# Shaping a minibinder against a YhcH/YjgK/YiaL family protein

A protein surface that mixes charged and nonpolar groups sets a binder two tasks at once: covering the hydrophobic side chains, and compensating the polar groups that lose their water in the process. The site considered here, on a YhcH/YjgK/YiaL family protein from Phycisphaerales, is of this kind, with aromatic and aliphatic residues on its strands and many charges in the adjoining loops.

The target sequence is: MIVDVLNRADYLKNLGPNFQTALAFLNKPRLDELEDDRYDLHGDDVFAIVQTYMTKPVDQRKWEAHKKYLDIQYIISGHEHIGYTQLSMVKPLVPYDAKKEIAFFKGEPGLGSFIPMKAGMFMVLGPQDAHMPSVTLTVPEEVRKIVVKVAVEPTVYPK

The starting design, an 85-residue helical minibinder, is: MFPDIEKVKTEDDFWELLKKMMKEFRKNPEEFEKNKKEVVEYLKRLLKYAKKKFGGKPEDLLERLEFLGPGDLQDFFYFMLQMKR

In silico complex, binder last:
Amino acid sequence: MIVDVLNRADYLKNLGPNFQTALAFLNKPRLDELEDDRYDLHGDDVFAIVQTYMTKPVDQRKWEAHKKYLDIQYIISGHEHIGYTQLSMVKPLVPYDAKKEIAFFKGEPGLGSFIPMKAGMFMVLGPQDAHMPSVTLTVPEEVRKIVVKVAVEPTVYPK
Amino acid sequence: MFPDIEKVKTEDDFWELLKKMMKEFRKNPEEFEKNKKEVVEYLKRLLKYAKKKFGGKPEDLLERLEFLGPGDLQDFFYFMLQMKR
């Protein structure tokens, strides 16, 4: 798991060409003008989802994890907490479904670190990371977020 | 808020209707939360109709919606975008 600000994210380029593609997208001007939609960036290896929503209290959110893709969750506007814990700290709730690319988990009350995320911040989540996105610790807030999905195993590698 | 399901003749019509609903959710999140029970019931009707007519992906969306319940419309629309391809 990585948490940082986008203007300090150049070191992510060292993780491979798909991270370079993801950063190029996130560094585009006027990201706040994108429609909520899916954006295909490089074959099946890199795509982005732009979404707008209201944050919810912890008891209305679930622990989740992915296997085929890493998340780069970037906050365009608003404020949320993203819960983080190691996958070994949670118990299965819904088994991994390859068609949906997700598994759900349950944790003991109070489990996890809930990290405040605001505009310009990002979090990188790998298959070993359980996360609980879109959380408020106070009142519901509107958030705009980009989630860039980066394949763990590239299917199209640069030649 | 609740477009006529009978206007859905093709799979493209189905996806355009879902995208329209997602755009309305983005514009009016409080209104959707206020009426989320009705929104979920409408989506179930639409997805059952689409499953019968087109199969495949409408069924996956229906399964997701039934798991998420009315409180998780944001997660439903996220999943819709993830599988849209």
């Amino acid at each position: 798991m990585i948490v940082d600000v986008l203007n300090r994210a150049d070191y992510l380029k060292n993780l491979g060409p798909n991270f370079q593609t993801a950063l190029a997208f996130l560094n585009k001007p006027r990201l706040d003008e994108l429609e909520d939609d899916r954006y295909d960036l490089h074959g099946d290896d890199v795509f982005a989802i732009v979404q707008t929503y209201m944050t919810k209290p912890v008891d209305q959110r679930k622990w989740e994890a992915h296997k085929k893709y890493l998340d780069i969750q970037y906050i365009i506007s608003g404020h949320e907490h993203i819960g983080y814990t190691q996958l070994s700290m949670v118990k299965p709730l819904v088994p991994y479904d390859a068609k949906k690319e997700i598994a759900f988990f349950k944790g003991e009350p109070g489990l996890g670190s809930f990290i405040p995320m605001k505009a310009g911040m990002f979090m990188v989540l790998g298959p070993q990371d359980a996360h609980m996105p879109s959380v408020t610790l106070t009142v519901p807030e509107e958030v705009r977020k980009i989630v860039v999905k980066v394949a763990v195993e590239p299917t199209v590698y640069p030649k | 808020m609740f477009p006529d399901i009978e206007k859905v003749k093709t799979e493209d019509d189905f996806w355009e209707l879902l995208k329209k609903m997602m755009k309305e959710f983005r514009k009016n999140p409080e209104e959707f939360e206020k009426n989320k029970k009705e929104v979920v019931e409408y989506l179930k009707r639409l997805l059952k109709y689409a499953k019968k007519k087109f199969g495949g992906k409408p069924e996956d969306l229906l399964e997701r919606l039934e798991f998420l319940g009315p409180g998780d419309l944001q997660d439903f629309f996220y999943f819709m975008l993830q599988m849209k391809r």

All structures and binding effects described here come from computation, and none has been measured. Each step applies mutations to the incumbent, the best binder design up to that point.

## The acidic edge and the central strands

Step 1 is R26Q+Y78M. Binder R26 forms a salt bridge with target D36 and a hydrogen bond with target T52, while lying near the like charge of target R144. Binder Y78 rests on the target's I49, Q51 and V147. In the prediction, the pair seems not to matter for binding and is set aside. Q26 hydrogen-bonds to target D36, and M78 lies against target Q51 and Y53. Relief of repulsion may offset the lost salt bridge.

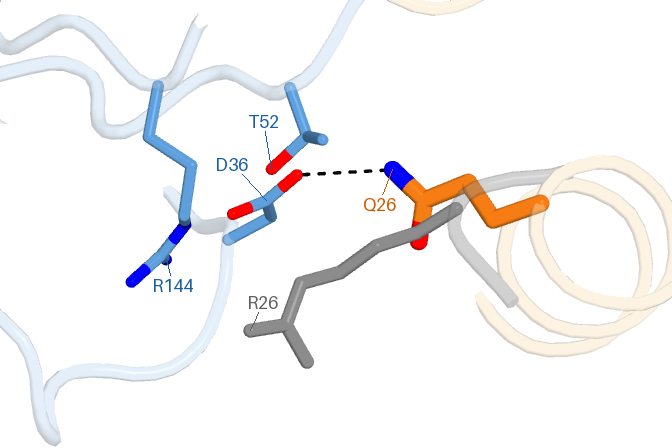
R26Q is shown beside target D36, T52 and R144, with the old side chain gray, the new one orange and target residues blue. Only one of the repeated predictions is pictured each time, with dashes for its possible hydrogen bonds; the text counts only contacts that most of the models share.

Step 2, K19E+E33Q, alters the binder's salt bridges from K19 to target D37 and from E33 to target K56. This binder is expected to bind about as avidly as the incumbent, which stays. E19 now faces the like charge of target D37, and Q33 has no lasting partner. These ion pairs probably contribute little, as is common where water competes for the charges.

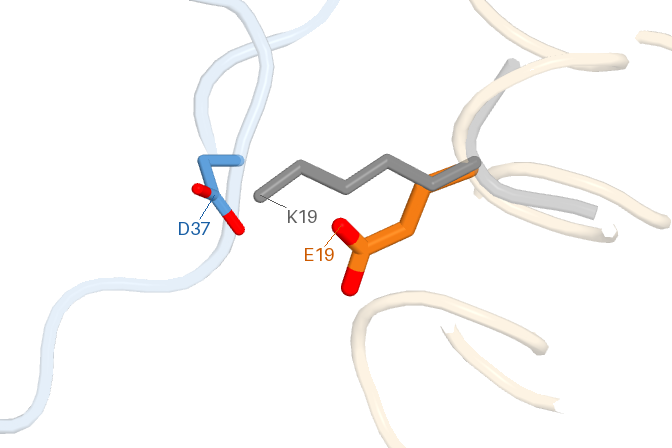
K19E is shown with target D37.

Step 3 is R64L+Q82Y. Binder R64 lies against target K100 and F104. Binder Q82 touches the target's F47 and I49 and hydrogen-bonds to its backbone at K100. The prediction is no appreciable change in binding, and neither mutation is kept. L64 retains only target K100, while Y82 meets target F47, K100 and E101 but leaves I49, so gains and losses may cancel.

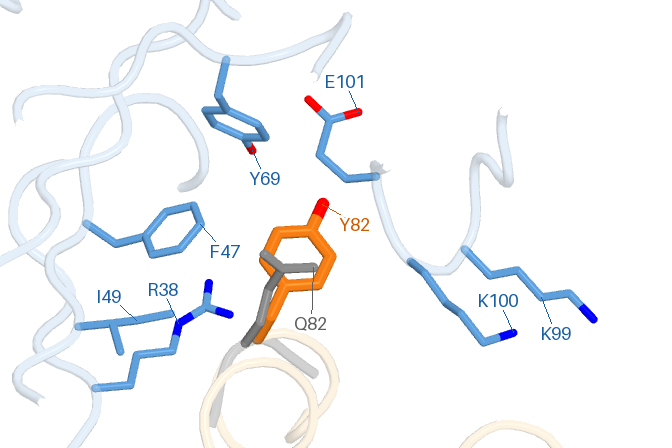
Q82Y is shown among target residues including R38, F47, I49, K100 and E101.

## Helix 2 beside target M54

Step 4, P29R, replaces a helix 2 proline that touches target M54. With P29R, predicted binding comes out stronger, and the variant becomes the incumbent. R29 touches the same methionine, so its own contacts do not explain the gain. Elsewhere, binder Q74 acquires a hydrogen bond to the backbone of target M54, and binder D72 loses its salt bridge to target K62. Removing the rigid proline may let the binder settle differently.

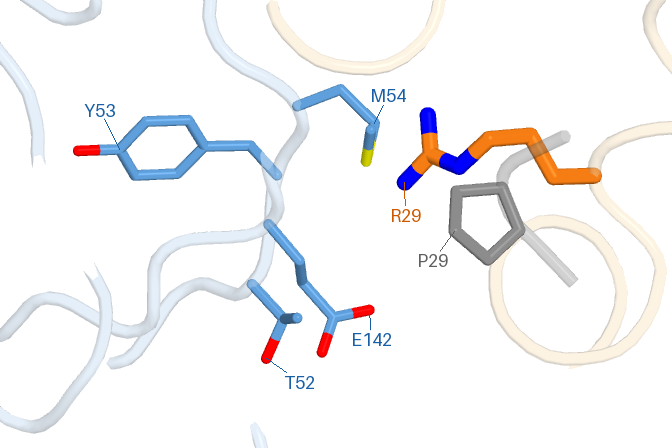
P29R is shown with target T52, Y53, M54 and E142.

## Helix 4 on the strands, helix 3 on the lysine loop

Step 5 is D60L+Y78N. Binder D60 lies along target K99 and K100, pairing with the charge of the latter, and binder Y78 covers target I49 and Q51. The variant shows essentially unchanged binding in the model and is not retained. L60 still contacts both lysines, whereas N78 reaches only target Q51. Neither the charge at 60 nor the ring at 78 appears indispensable.

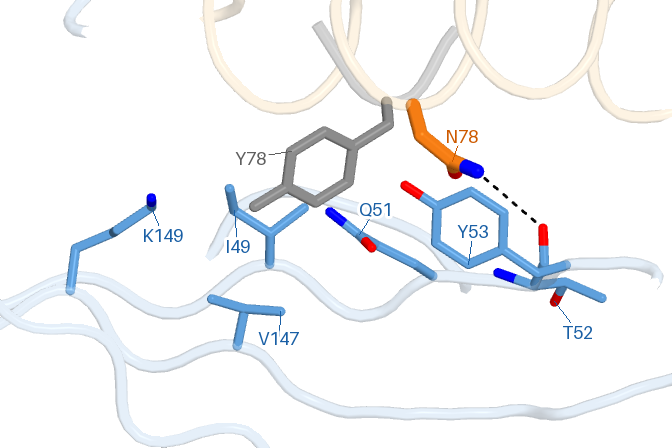
Y78N is shown with target I49, Q51, T52, Y53, V147 and K149.

Step 6, L81F, changes a helix 4 leucine seated against target D37 and I49. The mutation is predicted to render the binder far less potent at binding, and leucine stays. F81 contacts target D36 and D37 but no longer I49. The larger, rigid ring probably cannot occupy the leucine's place and trades a hydrophobic partner for acidic surroundings.

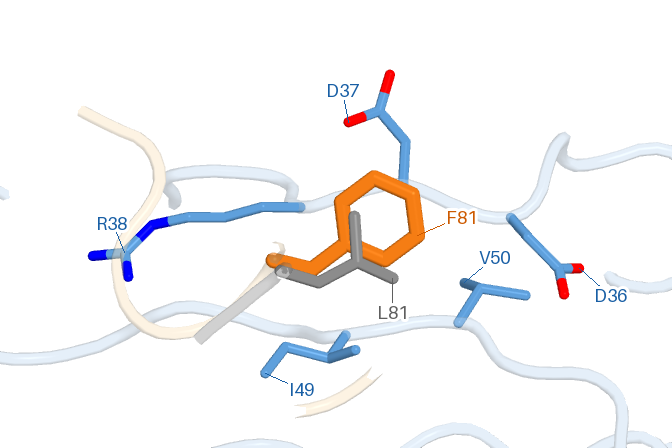
L81F is shown with target D36, D37, R38, I49 and V50.

Step 7 is Q74F. Binder Q74 leans on target Y53 and makes hydrogen bonds with target Q51 and the backbone of target M54. The mutation seems to hurt predicted binding severely and is discarded. The variant cannot be placed reliably on the target, so its contacts are unknown. A plausible cause is that phenylalanine adds bulk while offering no side-chain hydrogen bond to the target backbone.

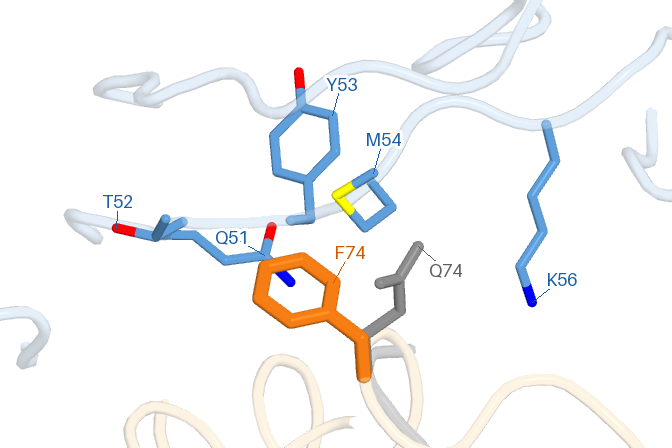
Q74F, with the variant laid onto the earlier design's pose, is shown beside target Q51, T52, Y53, M54 and K56.

Step 8, D60I+D75E, changes the binder aspartates that pair with target K100 and R61, respectively. By computation, this binder should bind about as avidly as the incumbent, which remains. I60 lies along target K99 and K100, and E75 preserves the bridge to target R61. Contact with the lysines' hydrocarbon stems may substitute for the ion pair lost at 60.

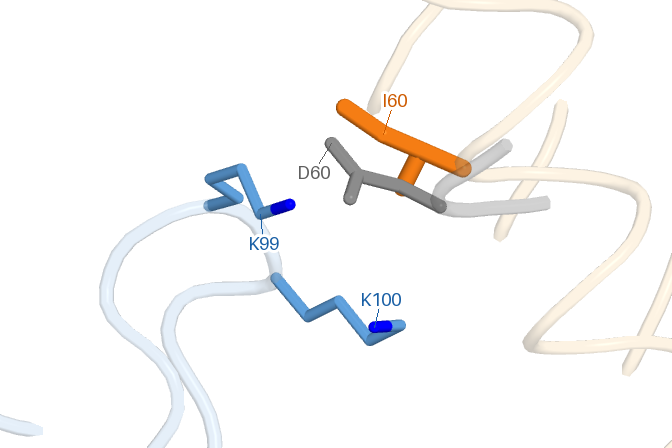
D60I is shown with target K99 and K100.

Step 9 is D60I+Q82F, replacing the aspartate beside target K99 and K100 and the glutamine over target F47 and I49. The result is a better predicted binder, and both mutations join P29R in the incumbent. I60 keeps both lysine contacts. F82 gives up the hydrogen bond to target K100, but holds target F47 and I49, adds target E101 and K149, and still bonds through its backbone to target R38. Unlike tyrosine, it retains I49, so fuller nonpolar packing is a reasonable explanation, although neither mutation is tested alone.

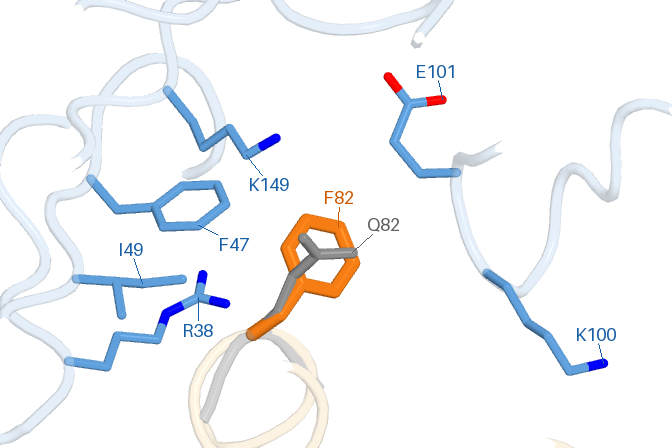
Q82F is shown with target R38, F47, I49, K100, E101 and K149.

## The start of helix 4 and the preceding loop

Step 10, Q74D, returns to the glutamine that touches target Y53 and bonds to the backbone of target M54. With Q74D, computed binding comes out about equal to the incumbent's, and glutamine stays. D74 preserves both interactions, which suggests that a shorter polar side chain can serve here.

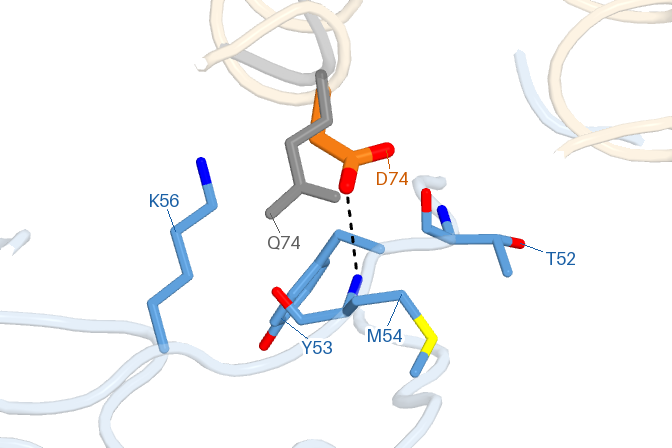
Q74D is shown with target T52, Y53, M54 and K56.

Step 11, G71V, changes a loop glycine whose backbone hydrogen-bonds to target K56. The variant shows about the same modelled binding and is not adopted. V71 makes no persistent contact, but binder D72 gains a salt bridge to target R61, so neighbouring residues may compensate.

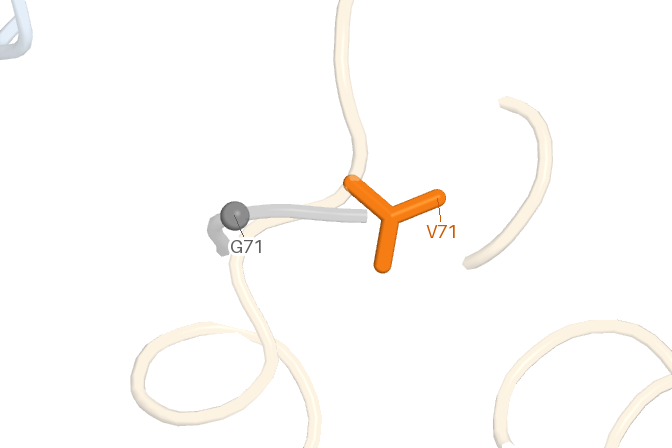
G71V is shown with the old binder laid onto the new pose and no target residue near enough to draw.

## Helix 3, position 74 and the binder's periphery

Step 12, R64E, reverses the charge of a helix 3 residue resting on target F104. This renders the binder neither more nor less potent in predicted binding, and arginine stays. E64 leaves the ring and forms a salt bridge with target K100, apparently an even exchange.

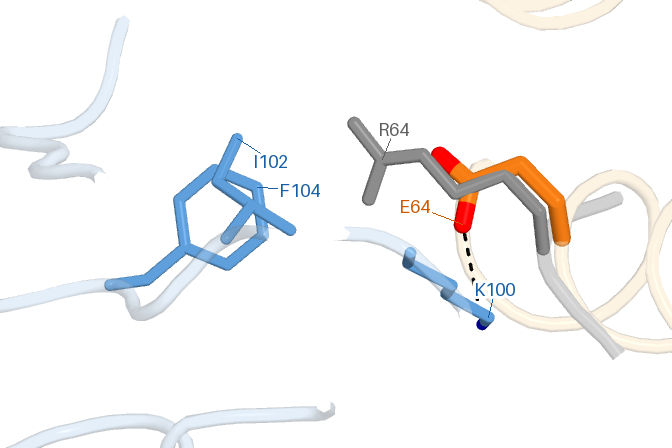
R64E is shown with target K100, I102 and F104.

Step 13 is P58A+Q74D. Binder P58 has no stable contact with the target, while binder Q74 engages target Y53 and M54. The pair seems to make no difference to computed binding and is dropped. A58 likewise finds no partner, and D74 again keeps the glutamine's interactions, which probably accounts for the outcome.

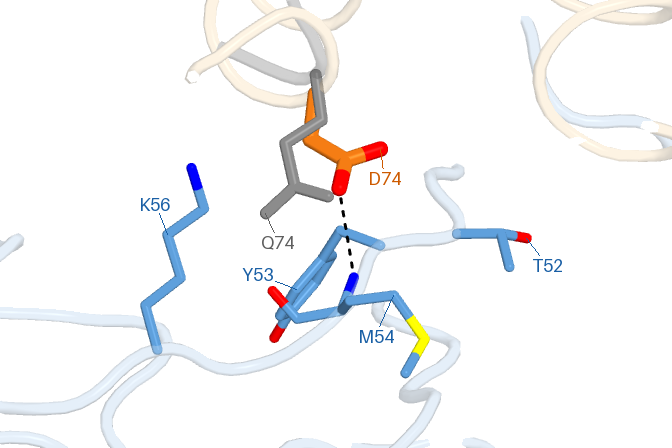
Q74D is drawn beside target T52, Y53, M54 and K56.

Step 14 is I60E+E63M. Binder I60 lies along target K99 and K100, and binder E63 forms a salt bridge with target K100 near target D97. This binder is expected to bind far less avidly than the incumbent and is rejected. E60 pairs with both lysines but sits close to the negative charge of target D97, and M63 only grazes target K100. Binder R64 and F67 also lose touch with target F104 and K62, respectively. Helix 3 may be less well seated despite the new salt bridges, though the two mutations' effects cannot be separated.

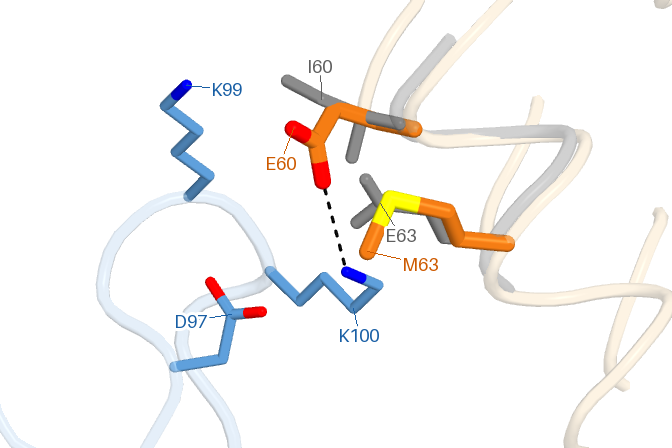
I60E+E63M is shown with target D97, K99 and K100.

Step 15, K53L+Q74D, changes a helix 2 lysine with no regular target partner and the glutamine beside target Y53 and M54. The model indicates no real change in binding, so the incumbent stands. L53 also stays out of contact, and D74 once more holds the backbone hydrogen bond, consistent with its earlier tolerance.

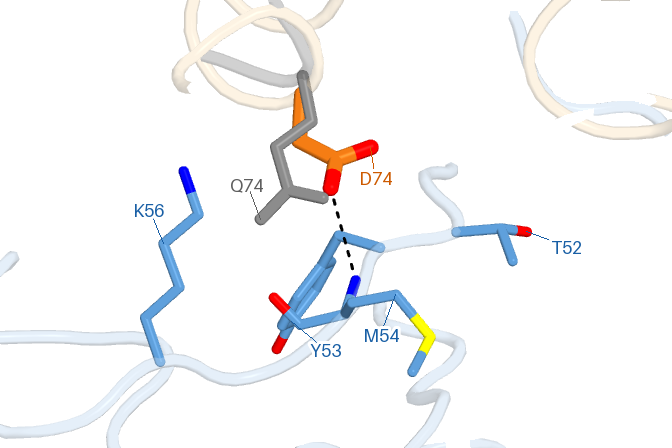
Q74D appears with target T52, Y53, M54 and K56.

Step 16 is Q74L+R85Q. Binder Q74 touches target Y53 and bonds to the backbone of target M54, while the binder's terminal R85 lies near the like charge of target R38. With this pair, predicted binding comes out far weaker, and neither mutation is kept. L74 still touches Y53 but lacks the hydrogen bond, and Q85 brushes target R38 and D40. Given the results for phenylalanine and aspartate, lost polarity at 74 is the likelier cause, though R85Q is not tested separately.

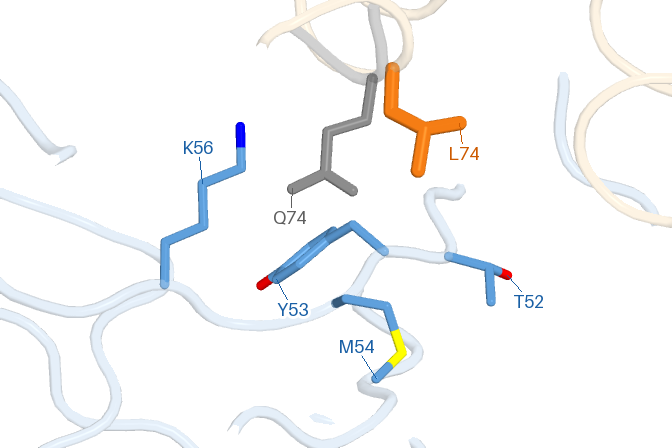
Q74L is shown with target T52, Y53, M54 and K56.

## The interface as a whole

The best design carries P29R+D60I+Q82F. It is predicted to bind far better than the starting design, through a confidently modelled interface.

Its sequence is: MFPDIEKVKTEDDFWELLKKMMKEFRKNREEFEKNKKEVVEYLKRLLKYAKKKFGGKPEILLERLEFLGPGDLQDFFYFMLFMKR

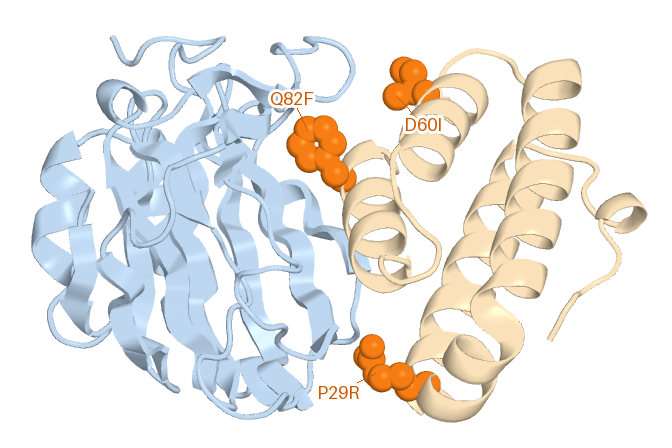
The final complex is shown with the target pale blue, the binder pale orange and the side chains that differ from the start as orange spheres.

The predictions favor a binder that anchors helix 4 on the target's strands. Binder position 74 calls for a polar side chain, glutamine or aspartate, able to hydrogen-bond to the backbone of target M54. Position 81 suits a leucine that reaches target I49. Phenylalanine at 82, over target F47 and I49, is favored together with isoleucine at 60 along the target's lysine loop, and arginine is preferred to proline at 29.

Several peripheral salt bridges and the ring at binder position 78 appear negotiable, so adding ion pairs is no dependable route to stronger predicted binding. The changes to avoid, on these predictions, are a hydrophobic residue at 74, phenylalanine at 81, and glutamate at 60 combined with methionine at 63.